Q: The target is Peptidase M20 from Flavobacteriales.

Target sequence: MEIPDKLKFEYLLSLDNHIETKGIDNRKETMKKIFEITKKIADLGFGEKDIHGITTDEEVYIKYEKWRKANNV

Starting nanobody, numbered sequentially along the chain: QVQLQESGGGLVQPGGSLRLSCAASGSIFRFNIMGWYRQTPGNQRELVATITSGGGTNYADSLKGRFTISRENAENTVYLQMNSLKPEDTAIYYCKYEGFPTGFKTYDYWGQGTQVTVSS

Predicted complex (target, then binder):
Amino acid sequence: MEIPDKLKFEYLLSLDNHIETKGIDNRKETMKKIFEITKKIADLGFGEKDIHGITTDEEVYIKYEKWRKANNV
Amino acid sequence: QVQLQESGGGLVQPGGSLRLSCAASGSIFRFNIMGWYRQTPGNQRELVATITSGGGTNYADSLKGRFTISRENAENTVYLQMNSLKPEDTAIYYCKYEGFPTGFKTYDYWGQGTQVTVSS
Repeated sequence: MEIPDKLKFEYLLSLDNHIETKGIDNRKETMKKIFEITKKIADLGFGEKDIHGITTDEEVYIKYEKWRKANNV
Repeated sequence: QVQLQESGGGLVQPGGSLRLSCAASGSIFRFNIMGWYRQTPGNQRELVATITSGGGTNYADSLKGRFTISRENAENTVYLQMNSLKPEDTAIYYCKYEGFPTGFKTYDYWGQGTQVTVSS
């Protein structure tokens, strides 16, 4: 069983958005989005190491970049 | 695990320059914010500069124009160029790697610190 690719991509997008967001209120909103997505992943039975592993998987990153372009995000 | 290796500190005269380096190993050099902080005895660490994996920078207001943060993603290294150094810049400079929350914890790492001393 593996984290769905769409959730992996949404997680990575939430990280990219948070990294580049400025301002305390705006960063609170982007942080809430990160936690929303990690909760969805946790509710599927995955843990901290599985979530962290999304950021270190080169194959996932390549697919994520293609997904971003396809969805204009 | 990320390991941080700092270099470039030392003794310099006022008006001089130093370039600090921080090499990060053990992780993909994406989805992070790297930064430099400094600390004097009896005080909390204070922000000097940060740089995002996308290249966005932030500086402490008092240091703008004298210090420049940069990163070389191909070498997993962040630099701090310090120009026009003053005795008040004397401190231990720390590199920080700021990872992102997984819902359980944040993956933040600190370097060991490198001493910068500005004295005639």

A: All structures and outcomes here come from computer prediction, with none measured in the laboratory.

Q: The first variant makes P101G, T102I and F104V in the binder's CDR3. On the target, Pro101 contacts Met31 and Phe35 and hydrogen-bonds through its backbone to Tyr11, Thr102 meets Ile51 and His52, and Phe104 lies against Gly47 and Glu48. What happens?

A: The modelled interface improves, making this the current lead. Val104 reaches target Met31 and Ile34, Ile102 rests on Glu48, and Gly101 only grazes the surface as binder Gly103 takes up the Tyr11 bond. Glycine's flexibility may let the loop resettle, though no substitution can be credited alone.

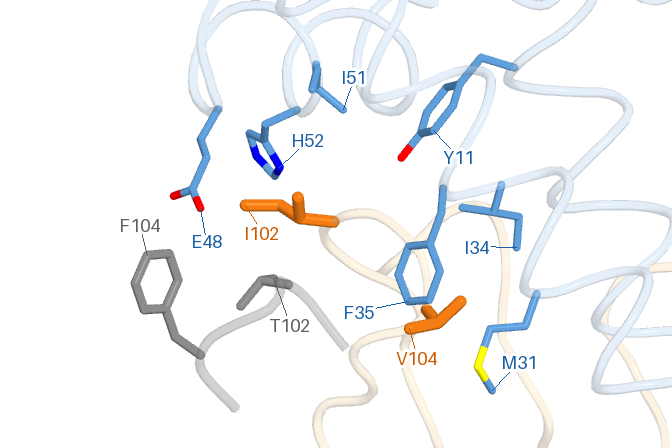
F104V and T102I near target Met31, Ile34 and Glu48, with old side chains gray, new ones orange and target residues blue. Only one of the repeated predictions is pictured each time, with dashes for its possible hydrogen bonds; the discussion ignores those that don't recur across predictions.

Q: What about R30K with I102F? Arg30, in CDR1, forms a salt bridge with target Glu58 and leans on Tyr61, while Ile102 touches Glu48.

A: This variant is predicted to bind more tightly and becomes the lead. Lys30 keeps those contacts and adds a backbone bond to target Thr55. Phe102 spreads across Thr38, Glu48 and Ile51, suggesting that a larger side chain fits better. Binder Lys105 and Tyr107 also gain polar links to target Glu48.

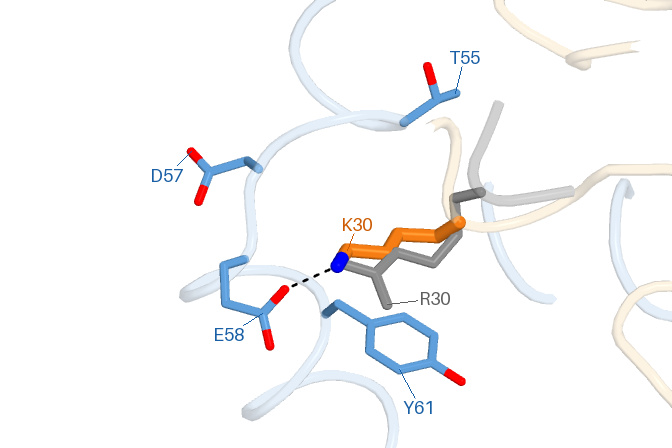
R30K beside target Thr55, Glu58 and Tyr61.

Q: Next come K30R, F31R and Y107F. Lys30 pairs with target Glu58; Phe31 covers Leu12, Leu15, Asp16, Ile19, Tyr61 and Tyr64; and Tyr107 hydrogen-bonds to Glu48 and touches His52.

A: The modelled interface deteriorates sharply. Arg30 keeps the salt bridge and Arg31 forms one with target Asp16, but Arg31 loses the tyrosines and Phe107 makes no lasting contact. A charge on a largely hydrophobic patch may be costly, as may the missing hydroxyl.

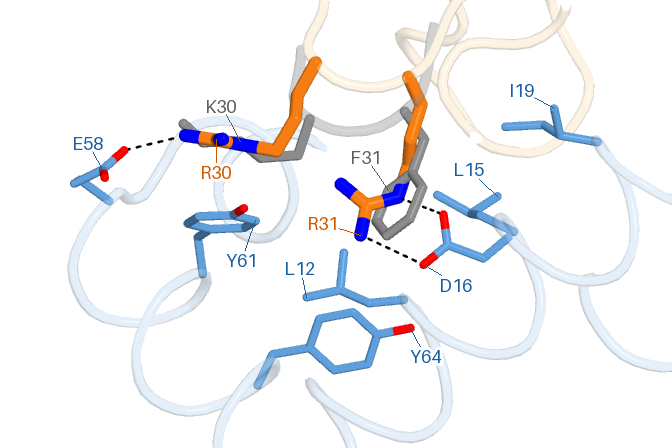
F31R and K30R near target Leu15, Asp16, Glu58 and Tyr61.

Q: And F102I alone, replacing the ring that lies on target Thr38, Glu48 and Ile51?

A: Predicted binding is weaker. Ile102 touches target Glu48 and His52, and binder Lys105 and Tyr107 lose their polar links to Glu48. This isolates a benefit of phenylalanine, probably its broader packing surface.

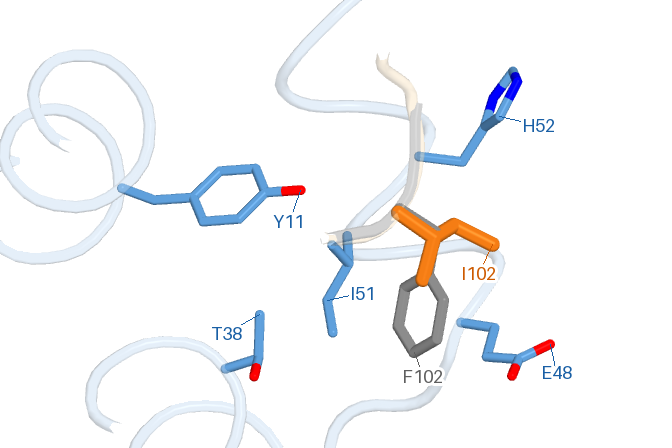
F102I among target Thr38, Glu48, Ile51 and His52.

Q: F31Y adds a hydroxyl to the ring on the target's patch around Leu12, Leu15 and Ile19. How does it fare?

A: The modelled interface deteriorates badly, and the binder can no longer be placed reliably. The site may lack room or a bonding partner for the hydroxyl.

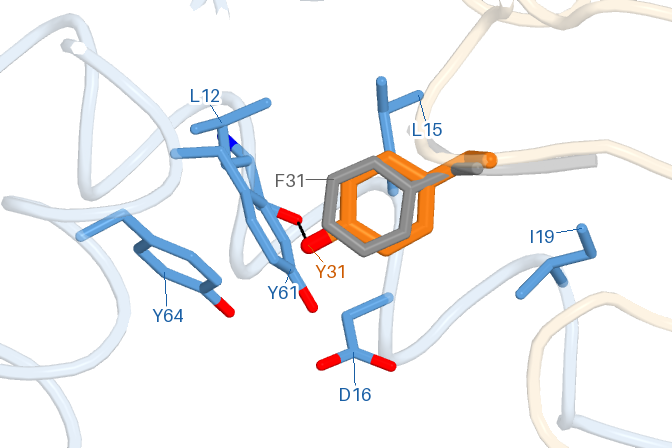
F31Y with target Leu12, Leu15, Ile19 and Tyr61.

Q: N32A shortens a CDR1 residue that only brushes target Ile19. What follows?

A: Binding is predicted to be much weaker. Ala32 has no stable contact and the binder shifts: its Ile28 moves onto target Thr55 and Tyr61, while its Lys30 loses its bond to Thr55 and its packing on Glu58. Asn32 may help hold the loop's shape.

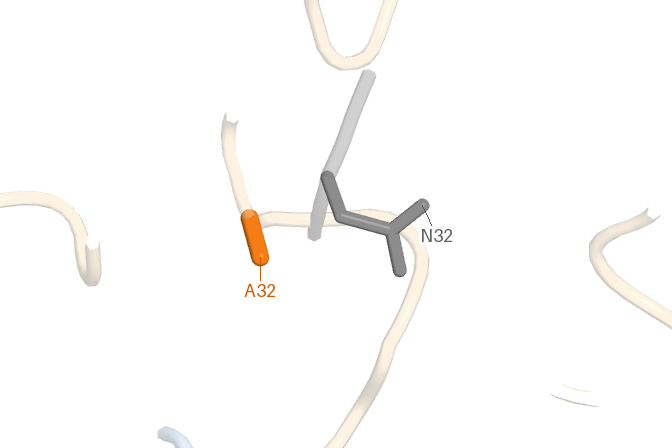
N32A, with no target residue near enough to show.

Q: What of K30R by itself? Lys30 contacts target Glu58 and Tyr61 and bonds to the Thr55 backbone.

A: The modelled interface improves, giving a new lead. Arg30 keeps the salt bridge and Tyr61 contact without the backbone bond. Binder Phe31, Ile33 and Phe100 gain contacts with target Thr55, Ile19 and His18 respectively, but others disappear, so the cause is unclear. Arg30 now looks an unlikely culprit in the variant with F31R and Y107F.

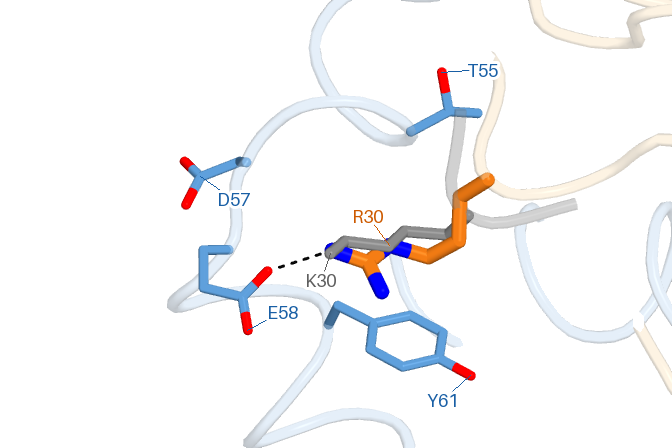
K30R beside target Thr55, Glu58 and Tyr61.

Q: Now I33F joins F102Y. Ile33 sits against target Ile19, and Phe102 against Glu48 and Ile51.

A: The pair is predicted to bind far more weakly. Phe33 still meets target Ile19, and Tyr102 keeps its neighbours and adds Thr38. The contacts do not explain the drop, and either substitution could be responsible.

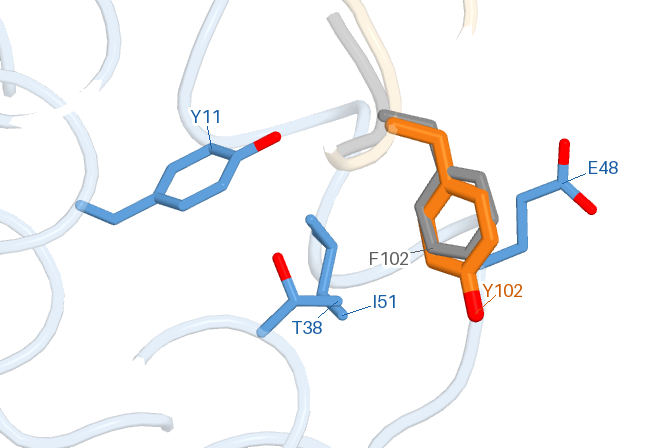
F102Y near target Thr38, Glu48 and Ile51.

Q: G103A puts a methyl on the residue whose backbone bonds to target Tyr11. What is the effect?

A: The modelled interface deteriorates. Ala103 keeps the bond and reaches target Phe35, but contacts shift elsewhere, with binder Ile33 leaving target Ile19 and binder Phe100 leaving target His18. Glycine may permit a better loop shape.

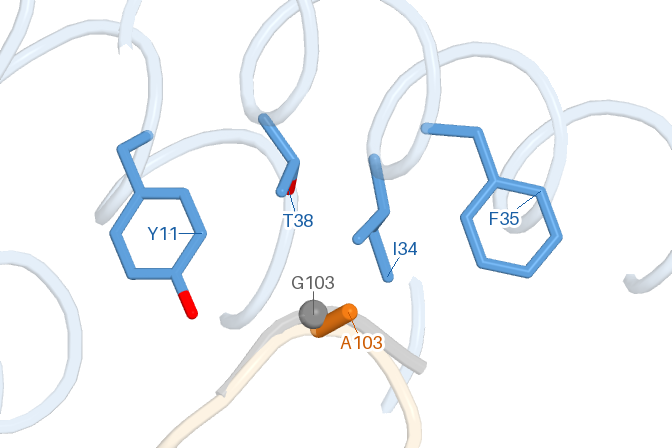
G103A near target Tyr11 and Phe35.

Q: Consider R30K, N32D and G101A. Arg30 engages target Glu58 and Tyr61, Asn32 skims Ile19, and the Gly101 backbone now bonds to Tyr11.

A: Predicted binding falls steeply, and no dependable arrangement emerges. Lysine at 30 gave a well-defined complex before, so the added negative charge or the lost glycine seems more likely to blame, though neither is isolated.

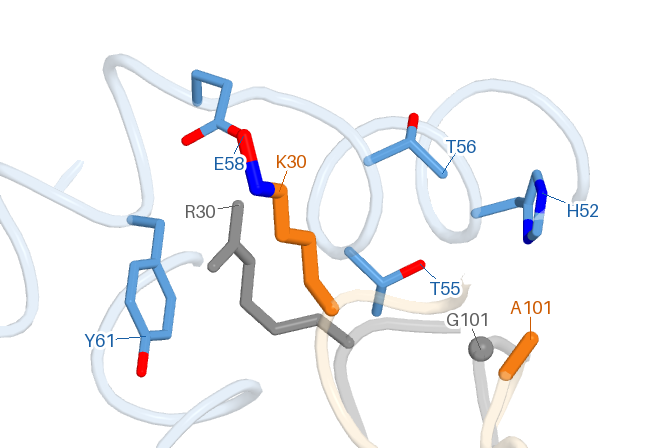
R30K and G101A near target His52, Thr55, Glu58 and Tyr61.

Q: How about T57Q with F100E? Thr57, in CDR2, makes a backbone bond to target Lys22, and Phe100 rests on His18 and Ile19.

A: The modelled interface deteriorates greatly, leaving the binder's position uncertain. Glutamate would be a poor cover for hydrophobic target Ile19, but Gln57 could also contribute.

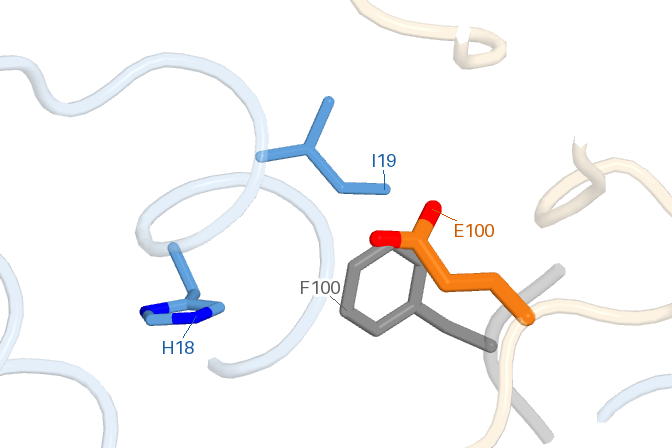
F100E beside target His18 and Ile19.

Q: G54F and G103A replace glycines whose backbones bond to target Glu20 and Tyr11, respectively. What results?

A: Much weaker binding is predicted, without a trustworthy structure. G103A alone was less damaging, which suggests that the bulky ring at 54 adds to the harm, perhaps by crowding CDR2.

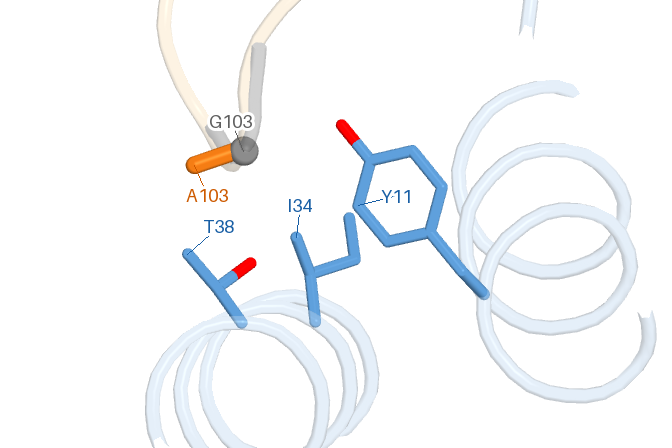
G103A near target Tyr11, Ile34 and Thr38.

Q: What does G56V do, at a CDR2 position in faint contact with target Glu20?

A: It makes the modelled interface deteriorate substantially. Val56 presses against target Glu20 and binder Asn58 meets target Lys22, so added contact is not enough. A branched side chain may strain this glycine-rich turn.

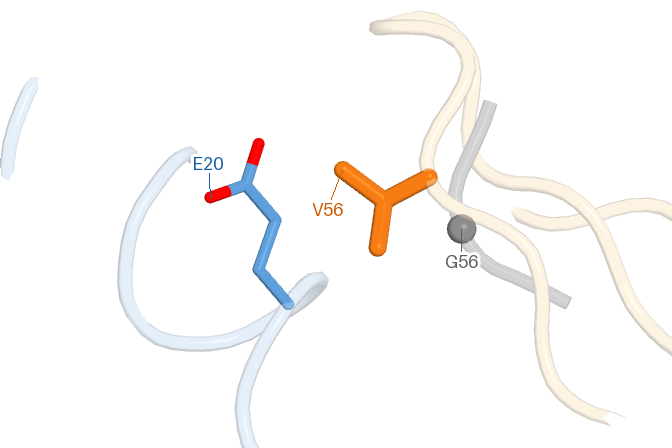
G56V next to target Glu20.

Q: F31N and F102T swap both rings for small polar groups. Phe31 covers target Leu12, Leu15, Asp16, Ile19 and Thr55, and Phe102 meets Glu48 and Ile51.

A: The variant is expected to bind far more weakly, and its placement is unreliable. Both substitutions remove hydrophobic surface, a plausible cause, but their shares cannot be separated.

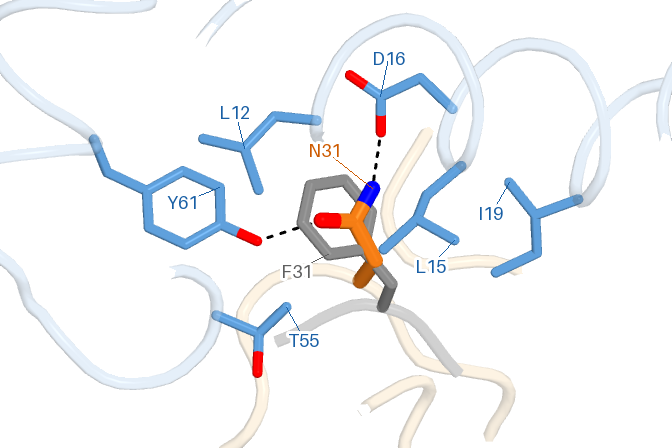
F31N amid target Leu12, Leu15, Ile19 and Thr55.

Q: F100Y adds a hydroxyl to the ring on target His18 and Ile19. How does that compare?

A: The modelled interface improves, and this becomes the current lead. Tyr100 retains both contacts and hydrogen-bonds to target Arg27, while the binder's Gly101 backbone gains a bond to target His52. The hydroxyl probably helps because it finds a polar partner without sacrificing the ring's packing.

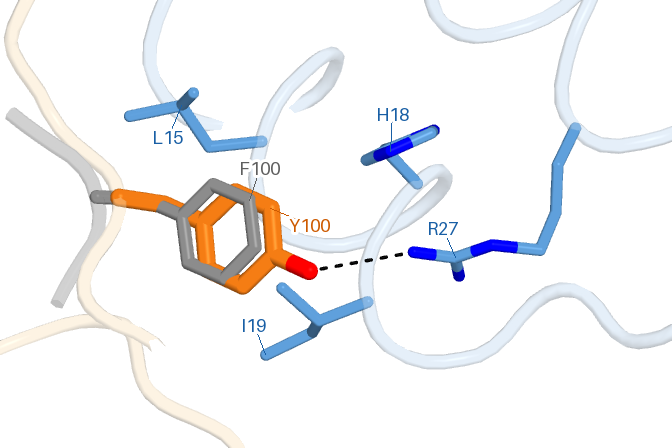
F100Y with target His18, Ile19 and Arg27.

Q: T106D alters a CDR3 residue that hardly reaches target Met31. What happens?

A: Predicted binding weakens a great deal. Asp106 holds no consistent contact, and binder Arg30 loses a hydrogen bond that it makes in the current lead to the target's Thr55 backbone. The charge may disturb the loop, though the contacts offer little explanation.

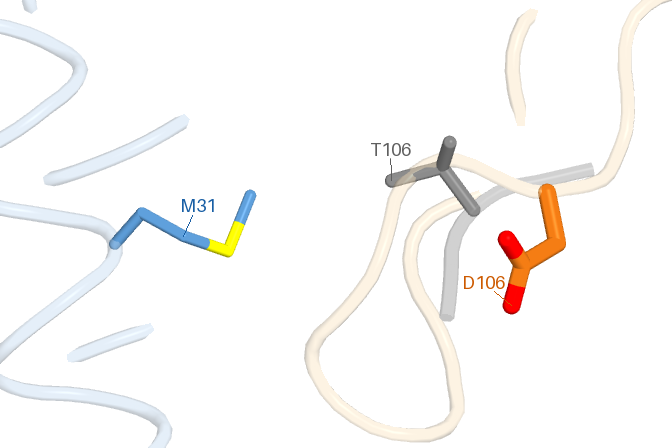
T106D near target Met31.

Q: Take I33V, Y100W and Y107M together. Ile33 touches target Ile19, Tyr100 contacts His18, Ile19 and Arg27, and Tyr107 now has no regular partner.

A: The modelled interface deteriorates severely, with no credible arrangement of the complex. Tryptophan is bulkier and lacks the hydroxyl that reached target Arg27, but the other substitutions may matter too.

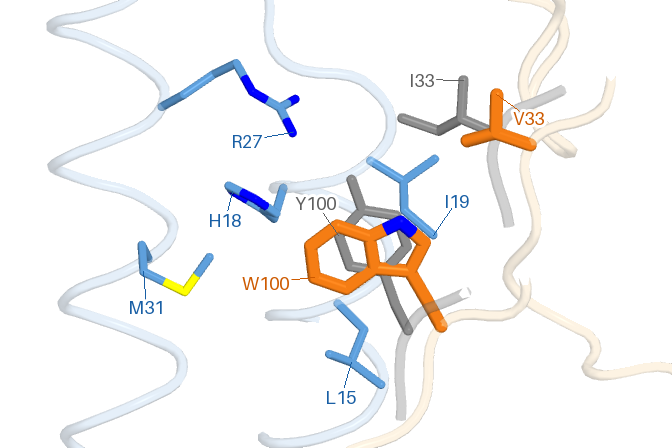
Y100W and I33V near target His18, Ile19 and Arg27.

Q: G101P restores the starting residue where the backbone now bonds to target Tyr11 and His52. What is the outcome?

A: The binder is predicted to bind much more weakly and has no well-defined position. Proline restricts the backbone and lacks an amide hydrogen. The starting loop accommodated it, but the remodelled loop apparently cannot.

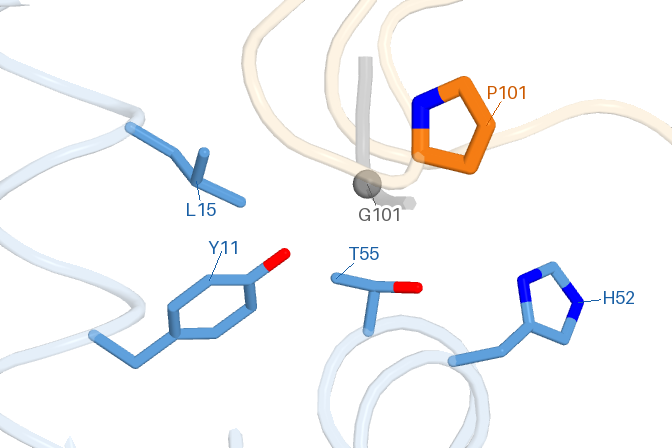
G101P near target Tyr11 and His52.

Q: Which design is best overall?

A: The lead from the F100Y variant, which differs from the start by F100Y, P101G, T102F and F104V. Its modelled interface is much improved and confidently predicted.

Its sequence is: QVQLQESGGGLVQPGGSLRLSCAASGSIFRFNIMGWYRQTPGNQRELVATITSGGGTNYADSLKGRFTISRENAENTVYLQMNSLKPEDTAIYYCKYEGYGFGVKTYDYWGQGTQVTVSS

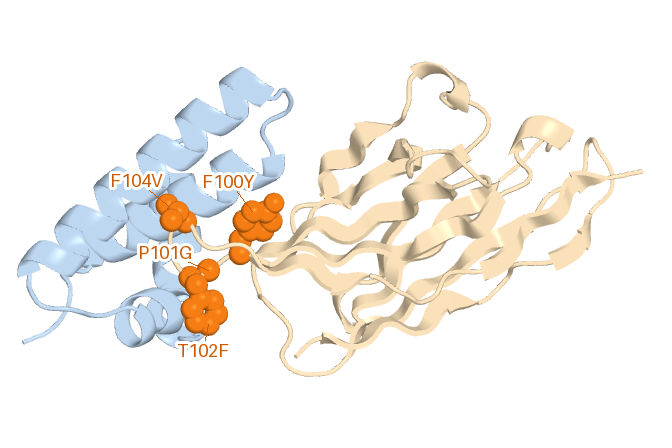
The whole final complex, with the target pale blue, the binder pale orange and side chains that differ from the start as orange spheres.

Q: What does this target want from a binder?

A: The predictions favor hydrophobic packing on its helices, with polar groups placed where they find partners. In CDR1, that means Phe31 on the target's Leu12, Leu15 and Tyr61 patch, and arginine rather than lysine at 30, facing target Glu58. Binder Ile33 and Thr52 rest on target Ile19, with Thr52 also bonding to Glu20.

In CDR3, they favor Tyr100 reaching target Arg27, Phe102 against target Glu48 and His52, and glycines at 101 and 103 whose backbones bond to target Tyr11. Binder Val104, never changed alone, covers target Met31, Ile34 and Phe35, and binder Lys105 pairs with target Glu48.

They disfavor polar groups at binder position 31, even a hydroxyl, along with isoleucine at 102 and larger residues in place of Gly56, Gly101 or Gly103. Slight contact does not make a position free to change, as the large predicted losses with N32A and T106D show.